Scientist: The target is D-alanine--poly(phosphoribitol) ligase subunit 2 from Fournierella.

Its sequence is: MNEAQFEQKVRCLLAEACGSSAALNEGADLLETGLLDSLALITLLAGLEDMGVEIQPTQVERDAFRTADSIAELCKTFARQAGVVV

The starting minibinder is: GLRIRPVVVSEREARRIRREFVARARRISERERREAERILEEASRRLGLTERERFWAAVIFTGPRTVYFILQRDDGTWTLYEVEIDD

Predicted starting complex, target first:
């Protein structure tokens, strides 16, 4: 799939994992608000694995998960490395 | 208090366990989610987890008086923790 399609899937997955489309609001701090709690995180990671993207937890900075935009960029980086996107 | 018991697991088993829990996660009420997070925070302090370890800790079971969570310690080992609330 192309990167735009992949990013849209990631954003949908994030909203589902957090249980709220507020997770996608511009500038929303998912860590300070608690929208991305531990259950949301494993849900997100599982959905990424379904798309062929594995993120190694101890090799990624916590701040990469602060916003929907930073999560999308992180996921695209791993998707390119895994050959999931063209 | 909390009673915490560790079990070392493989990365493959850790991933399998997390995925099985995600399949059930929609049945967890908001109240149960908040309680699980509270217990994880207390357990993290008791275990002396680093900020990175705490952030990546994943709740993988909730029960009335029990929470299990799994994480990769900074040395690379995957550990499952069974946390029971005792009086």
């Amino acid at each position: 799939m192309n990167e735009a399609q992949f990013e849209q899937k990631v954003r949908c997955l994030l909203a589902e994992a957090c249980g709220s489309s507020a997770a996608l609001n511009e500038g929303a701090d998912l860590l300070e608000t608690g929208l991305l709690d531990s259950l949301a995180l494993i849900t997100l990671l599982a959905g990424l694995e379904d798309m062929g993207v594995e993120i190694q937890p101890t090799q990624v900075e916590r701040d990469a998960f602060r916003t929907a935009d930073s999560i999308a960029e992180l996921c695209k980086t791993f998707a390119r490395q895994a050959g999931v996107v063209v | 208090g909390l009673r915490i018991r560790p079990v070392v697991v493989s990365e493959r088993e850790a991933r399998r366990i997390r995925r099985e829990f995600v399949a059930r996660a929609r049945r967890i009420s908001e109240r149960e989610r908040r309680e699980a997070e509270r217990i994880l925070e207390e357990a993290s302090r008791r275990l002396g987890l680093t900020e990175r370890e705490r952030f990546w800790a994943a709740v993988i079971f909730t029960g009335p008086r029990t929470v299990y969570f799994i994480l990769q310690r900074d040395d690379g080992t995957w550990t499952l923790y069974e946390v029971e609330i005792d009086d």

All structures and outcomes here are computed predictions, untested by experiment.

Is V22S/W56L predicted to improve or spoil binding?

Colleague: To spoil it badly. Binder V22 packs against target I42, T43 and A46, and binder W56 against a hydrophobic patch including L41, P57 and F65. The mutant cannot be placed reliably, and either replacement could be responsible.

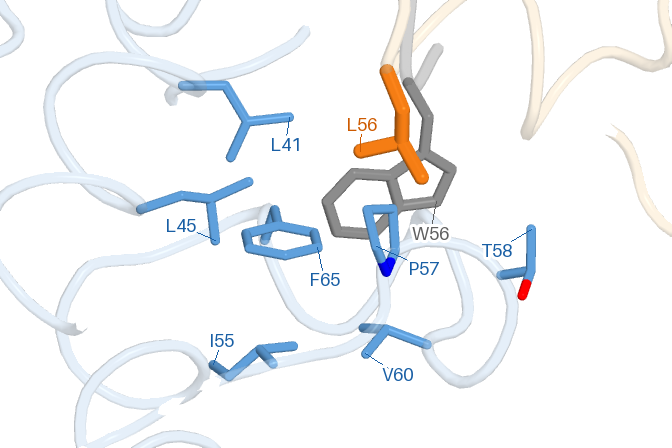
W56L near target L41, P57 and F65, with the old side chain gray, the new one orange and target residues blue. Here and below, any dashes link polar atoms that lie close in one sampled model; the text counts only contacts that most of the models share.

Scientist: Is the binder modelled as worse after A57Y/Q72L than the reference, still our starting design?

Colleague: Yes, worse. Binder loop residue A57 grazes target S38, and strand residue Q72 grazes P57 and T58. With tyrosine and leucine there, the pose becomes uncertain; such light contacts don't explain why.

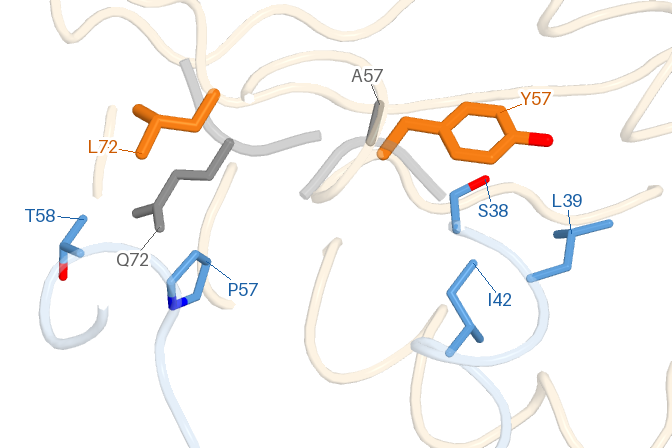
A57Y/Q72L near target S38, L39, P57 and T58.

Scientist: Would V59A change the predicted binding?

Colleague: Yes, it is much stronger, and this mutant becomes the reference. On the binder's second strand, valine brushes target I42, whereas alanine brushes S38 and L39. Binder R19 also takes over from V22 in packing against target A46. Perhaps the smaller side chain lets the surfaces settle together better.

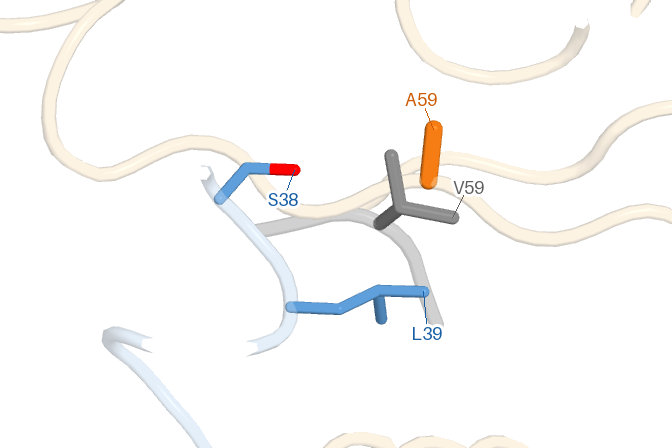
V59A beside target S38 and L39.

Scientist: Does E51D tend to help or hurt in the predictions?

Colleague: Seemingly neither, so it is left out. The glutamate, on the binder's third helix, only skims target R62, and the shorter aspartate has no lasting contact. That touch appears dispensable.

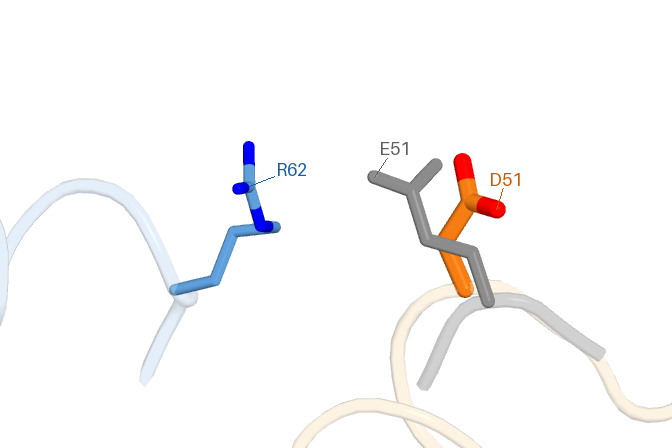
E51D near target R62.

Scientist: Should we expect a worse binder after R18L/R33F?

Colleague: Yes, far worse. Binder R18 loses light contacts with target I42 and L45. At binder position 33, phenylalanine packs against target L39 and I42 but cannot keep arginine's salt bridge to D37. Binder R19 also loses its hold on target A46 and D50. The added packing probably cannot repay the lost polar contacts.

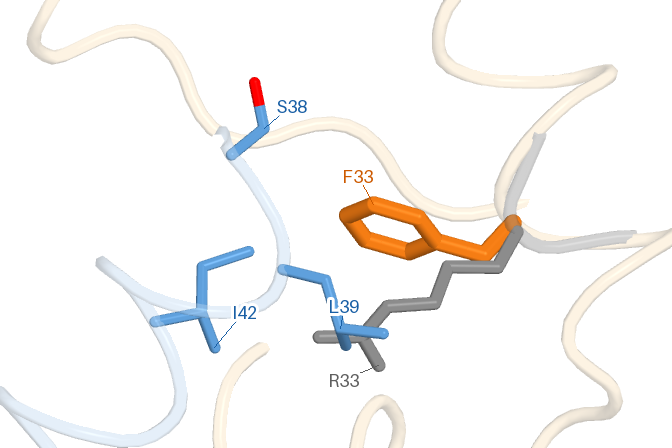
R33F near target S38, L39 and I42, with the old binder laid onto the new pose.

Scientist: Would W56E leave the modelled binding any different?

Colleague: Yes, much weaker. Glutamate on the binder's third helix contacts target P57 and hydrogen-bonds to the T58 backbone, but gives up tryptophan's packing against L41, L45, V60 and F65. A charge is plausibly a poor neighbour for that hydrophobic patch.

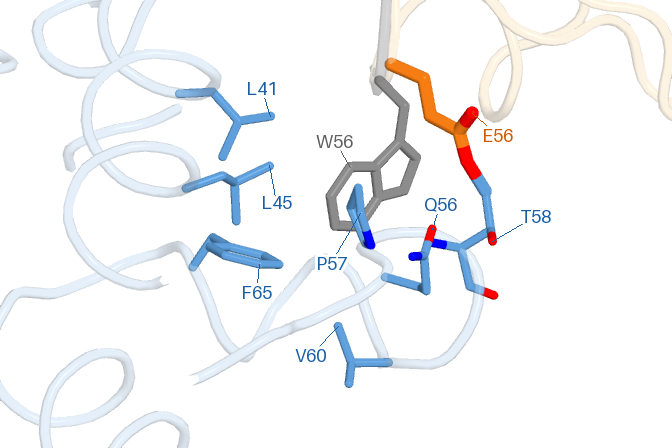
W56E near target L41, L45, P57, T58 and F65.

Scientist: Is E30R/W56G expected to improve or spoil binding?

Colleague: To improve it, and both replacements enter the reference. Binder G56 only grazes target P57, while R30 lightly reaches G19, S20 and L35, where glutamate had no stable partner. Binder R52 gains a hydrogen bond to the target's T58 backbone, and binder I60 packs against L39. So tryptophan is not essential here. Removing it may let the binder reseat without introducing a charge at that patch, though neither replacement can be credited alone.

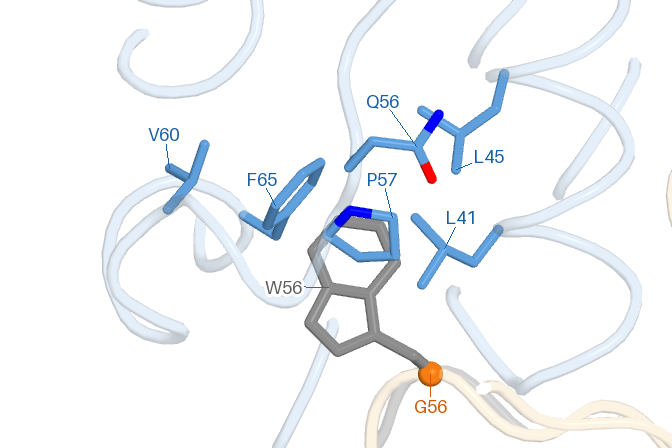
W56G near target L41, L45, P57 and F65.

Scientist: Is the binder predicted to be worse after R18Q?

Colleague: No, about the same, and the reference stands. Glutamine on the binder's first helix keeps a faint contact with target I42 but not E49. Binder R15 also loses its salt bridge to E49, apparently a tolerable loss.

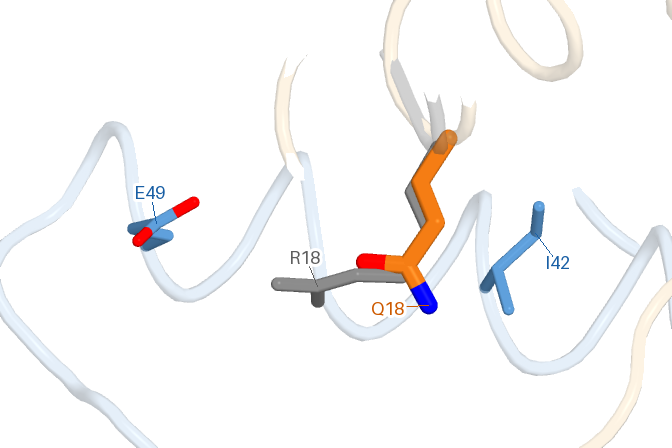
R18Q near target I42 and E49.

Scientist: Would F55V make any difference to computed binding?

Colleague: Yes, it weakens it. From the binder's third helix, phenylalanine packs against target L41, P57, R62 and F65. Valine retains only R62 and F65, presumably being too short to fill the site. A new hydrogen bond from binder E11 to target Q56 doesn't compensate.

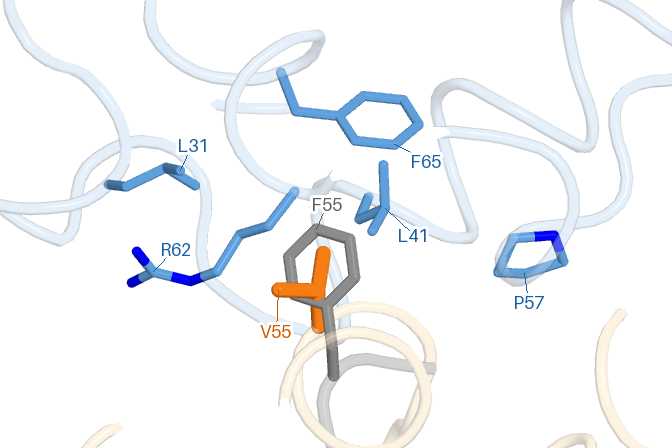
F55V among target L41, P57, R62 and F65.

Scientist: Does R18E/E51D tend to improve or spoil modelled binding?

Colleague: It tends to spoil it. Binder position 51 has no lasting contact either way, and E51D alone was neutral earlier, so suspicion falls on R18E. It puts a negative charge near target E49, and binder R15 loses its salt bridges to both E49 and E54. Repulsion would explain why glutamine is tolerated and glutamate seemingly is not.

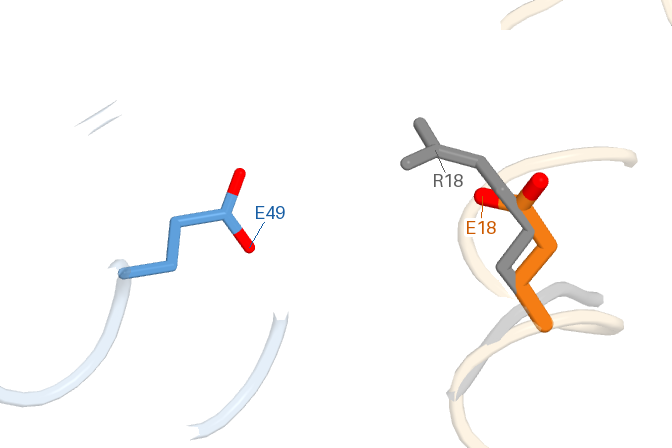
R18E near target E49.

Scientist: Do the predictions make R15Q/E37R a worse binder than the reference?

Colleague: Yes, far worse. In the reference, binder R15 pairs with target E49 and E54, while binder E37 hydrogen-bonds to S38 and its backbone, despite lying near the like-charged D37. Arginine might seem a better partner for D37, but the mutant has no dependable pose, so the blame cannot be divided.

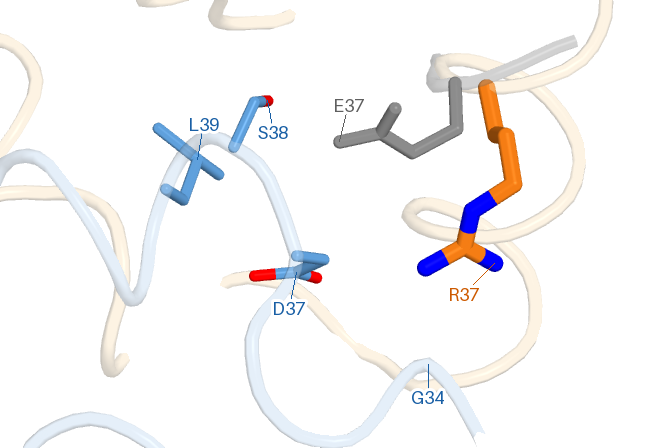
E37R near target D37, S38 and L39, with the mutant laid onto the earlier design's pose.

Scientist: Would E37I alone be expected to bind differently?

Colleague: Yes, more weakly. Isoleucine on the binder's second helix merely brushes target D37 and S38, and binder A58 stops packing against S38. Glutamate's hydrogen bonds seem worth more than relief from the neighbouring negative charge.

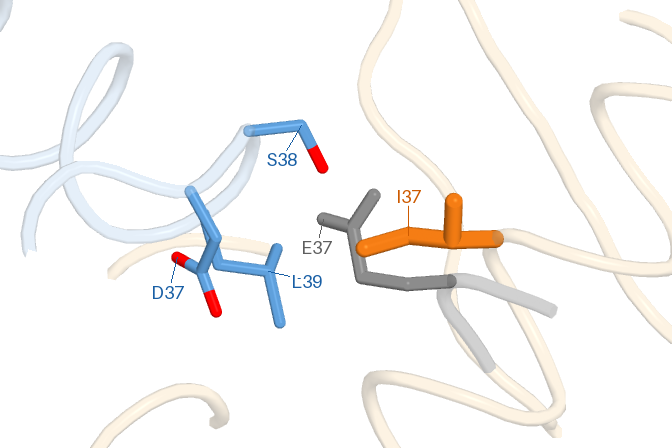
E37I beside target D37, S38 and L39.

Scientist: Is R33K predicted to help or harm binding?

Colleague: To harm it greatly. Lysine on the binder's second helix keeps the positive charge and the packing against target L39, yet loses the salt bridge to D37. Arginine's longer reach and forked tip probably matter, and the lost bridge echoes the mutant containing R33F.

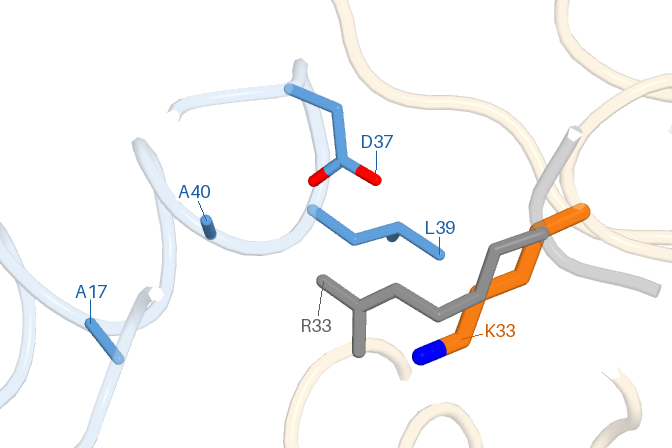
R33K near target D37, L39 and A40.

Scientist: Is the modelled binder worse after R15A/A25M?

Colleague: Yes, by a lot. Alanine at binder position 15 gives up the salt bridges to target E49 and E54. Further along that helix, methionine keeps A25's contact with target L39 and adds T43. The lost bridges are a likely cost, though crowding by methionine could contribute.

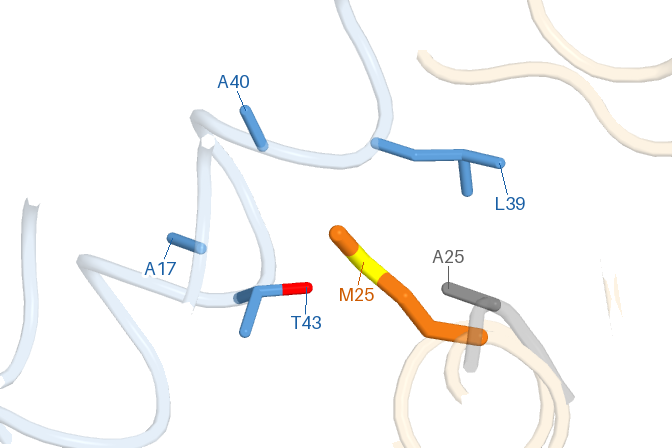
A25M near target L39, A40 and T43.

Scientist: Would R15D/E37A alter the predicted binding?

Colleague: Yes, it is weaker. Neither new residue keeps a stable contact, so the binder loses its bridges to target E49 and E54 and its hydrogen bonds to S38. Binder R30 gains a hydrogen bond to the target's C18 backbone, apparently too little to make up for them.

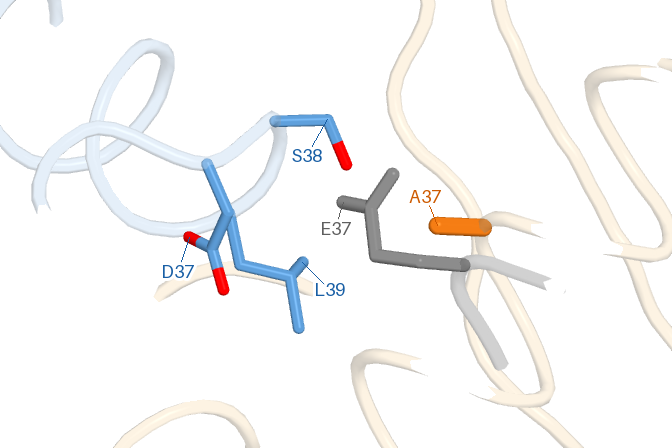
E37A near target D37, S38 and L39.

Scientist: Should we expect R19K/I60M to improve or spoil binding?

Colleague: To spoil it severely. Binder R19 packs against target A46 and bridges E49 and D50, whereas lysine keeps only D50. Binder position 60 packs against target L39 with either side chain. That points toward the lost arginine, without isolating it.

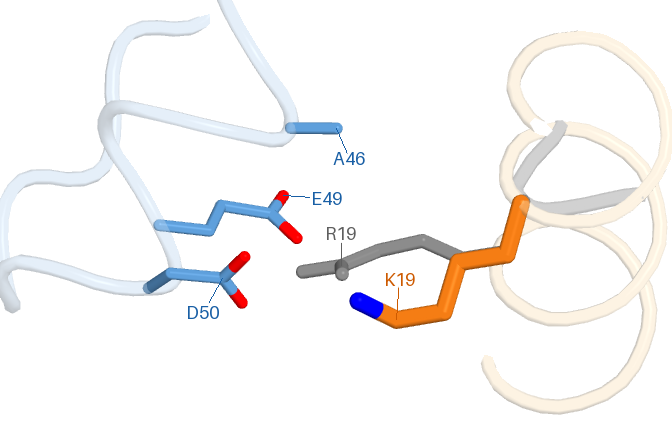
R19K near target A46, E49 and D50.

Scientist: Is the binder computed to be worse after R52S/F55Y?

Colleague: Yes, worse. Serine at binder position 52 loses the hydrogen bond to the target's T58 backbone. Tyrosine at 55 packs only against target R62, giving up L41, P57 and F65. Its hydroxyl may suit that hydrophobic site poorly, but either loss could matter.

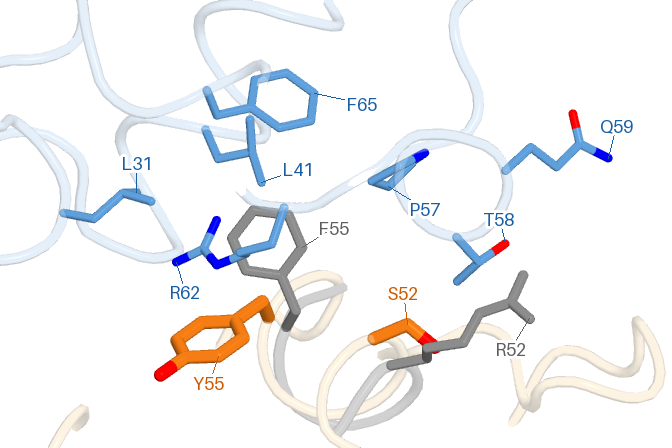
R52S/F55Y near target L41, P57, T58, R62 and F65.

Scientist: Would R26K/F69I leave predicted binding any different?

Colleague: Yes, stronger, and both are carried forward. Neither binder position, on the first helix and third strand respectively, holds a contact with the target before or after. Binder R52 gains a salt bridge to target E61, so the effect may be indirect; the contacts don't show how it arises.

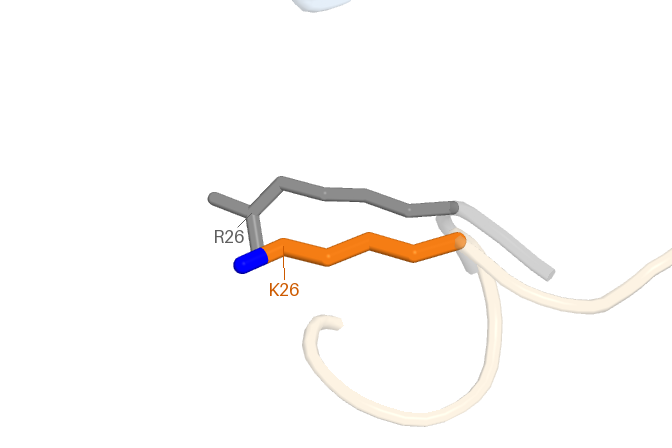
R26K, with no target residue close enough to be drawn.

Scientist: Does V22A/V67F tend to improve or spoil binding in the predictions?

Colleague: It seems to do neither, so the reference stays. Alanine at binder position 22 keeps target T43 but loses I42, which binder R18 now packs against. Position 67 has no stable target contact either way. Binder F21 and F55 lose some packing while Q72 gains a hydrogen bond to target Q56, so gains and losses may cancel.

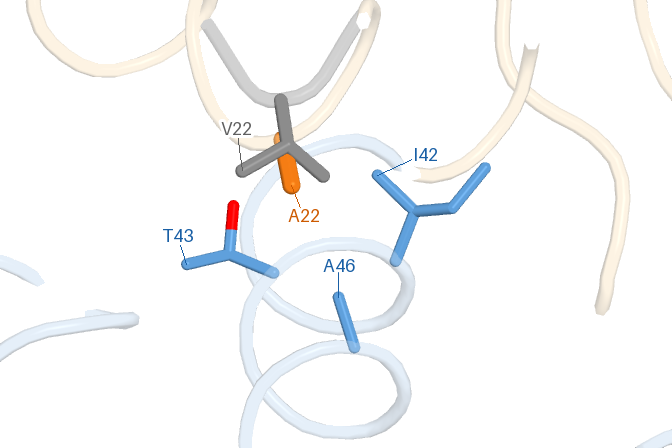
V22A near target I42, T43 and A46.

Scientist: Which design comes out best overall?

Colleague: The one carrying R26K/E30R/W56G/V59A/F69I. It is predicted to bind far better than the start, with a confidently modelled interface.

Its sequence is: GLRIRPVVVSEREARRIRREFVARAKRISRRERREAERILEEASRRLGLTERERFGAAAIFTGPRTVYIILQRDDGTWTLYEVEIDD

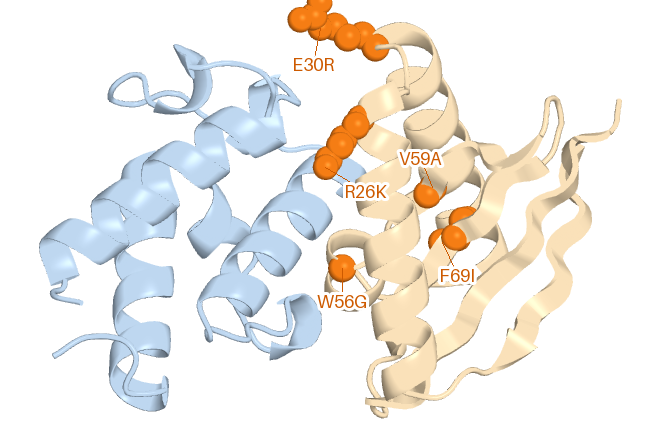
The final complex, with the target pale blue, the binder pale orange and side chains that differ from the start as orange spheres.

Scientist: What does this target want from a binder?

Colleague: The predictions favor arginines facing its acidic residues: binder R15 and R19 toward target E49, E54 and D50, and binder R33 toward D37. The evidence is clearest at 33, where even lysine falls far short. Binder E37 supplies hydrogen bonds to target S38, and binder R52 reaches E61.

For packing, they favor phenylalanine at binder position 55, against target L31, L41, P57, R62 and F65, while binder F21, V22 and A25 cover target L39, I42 and T43. Small residues also have a place: alanine at binder position 59, and glycine at 56, at least alongside R30.

They argue against glutamate at binder position 56 and probably 18, against shrinking F55, and against trading the polar contacts at 33 or 37 for hydrophobic ones.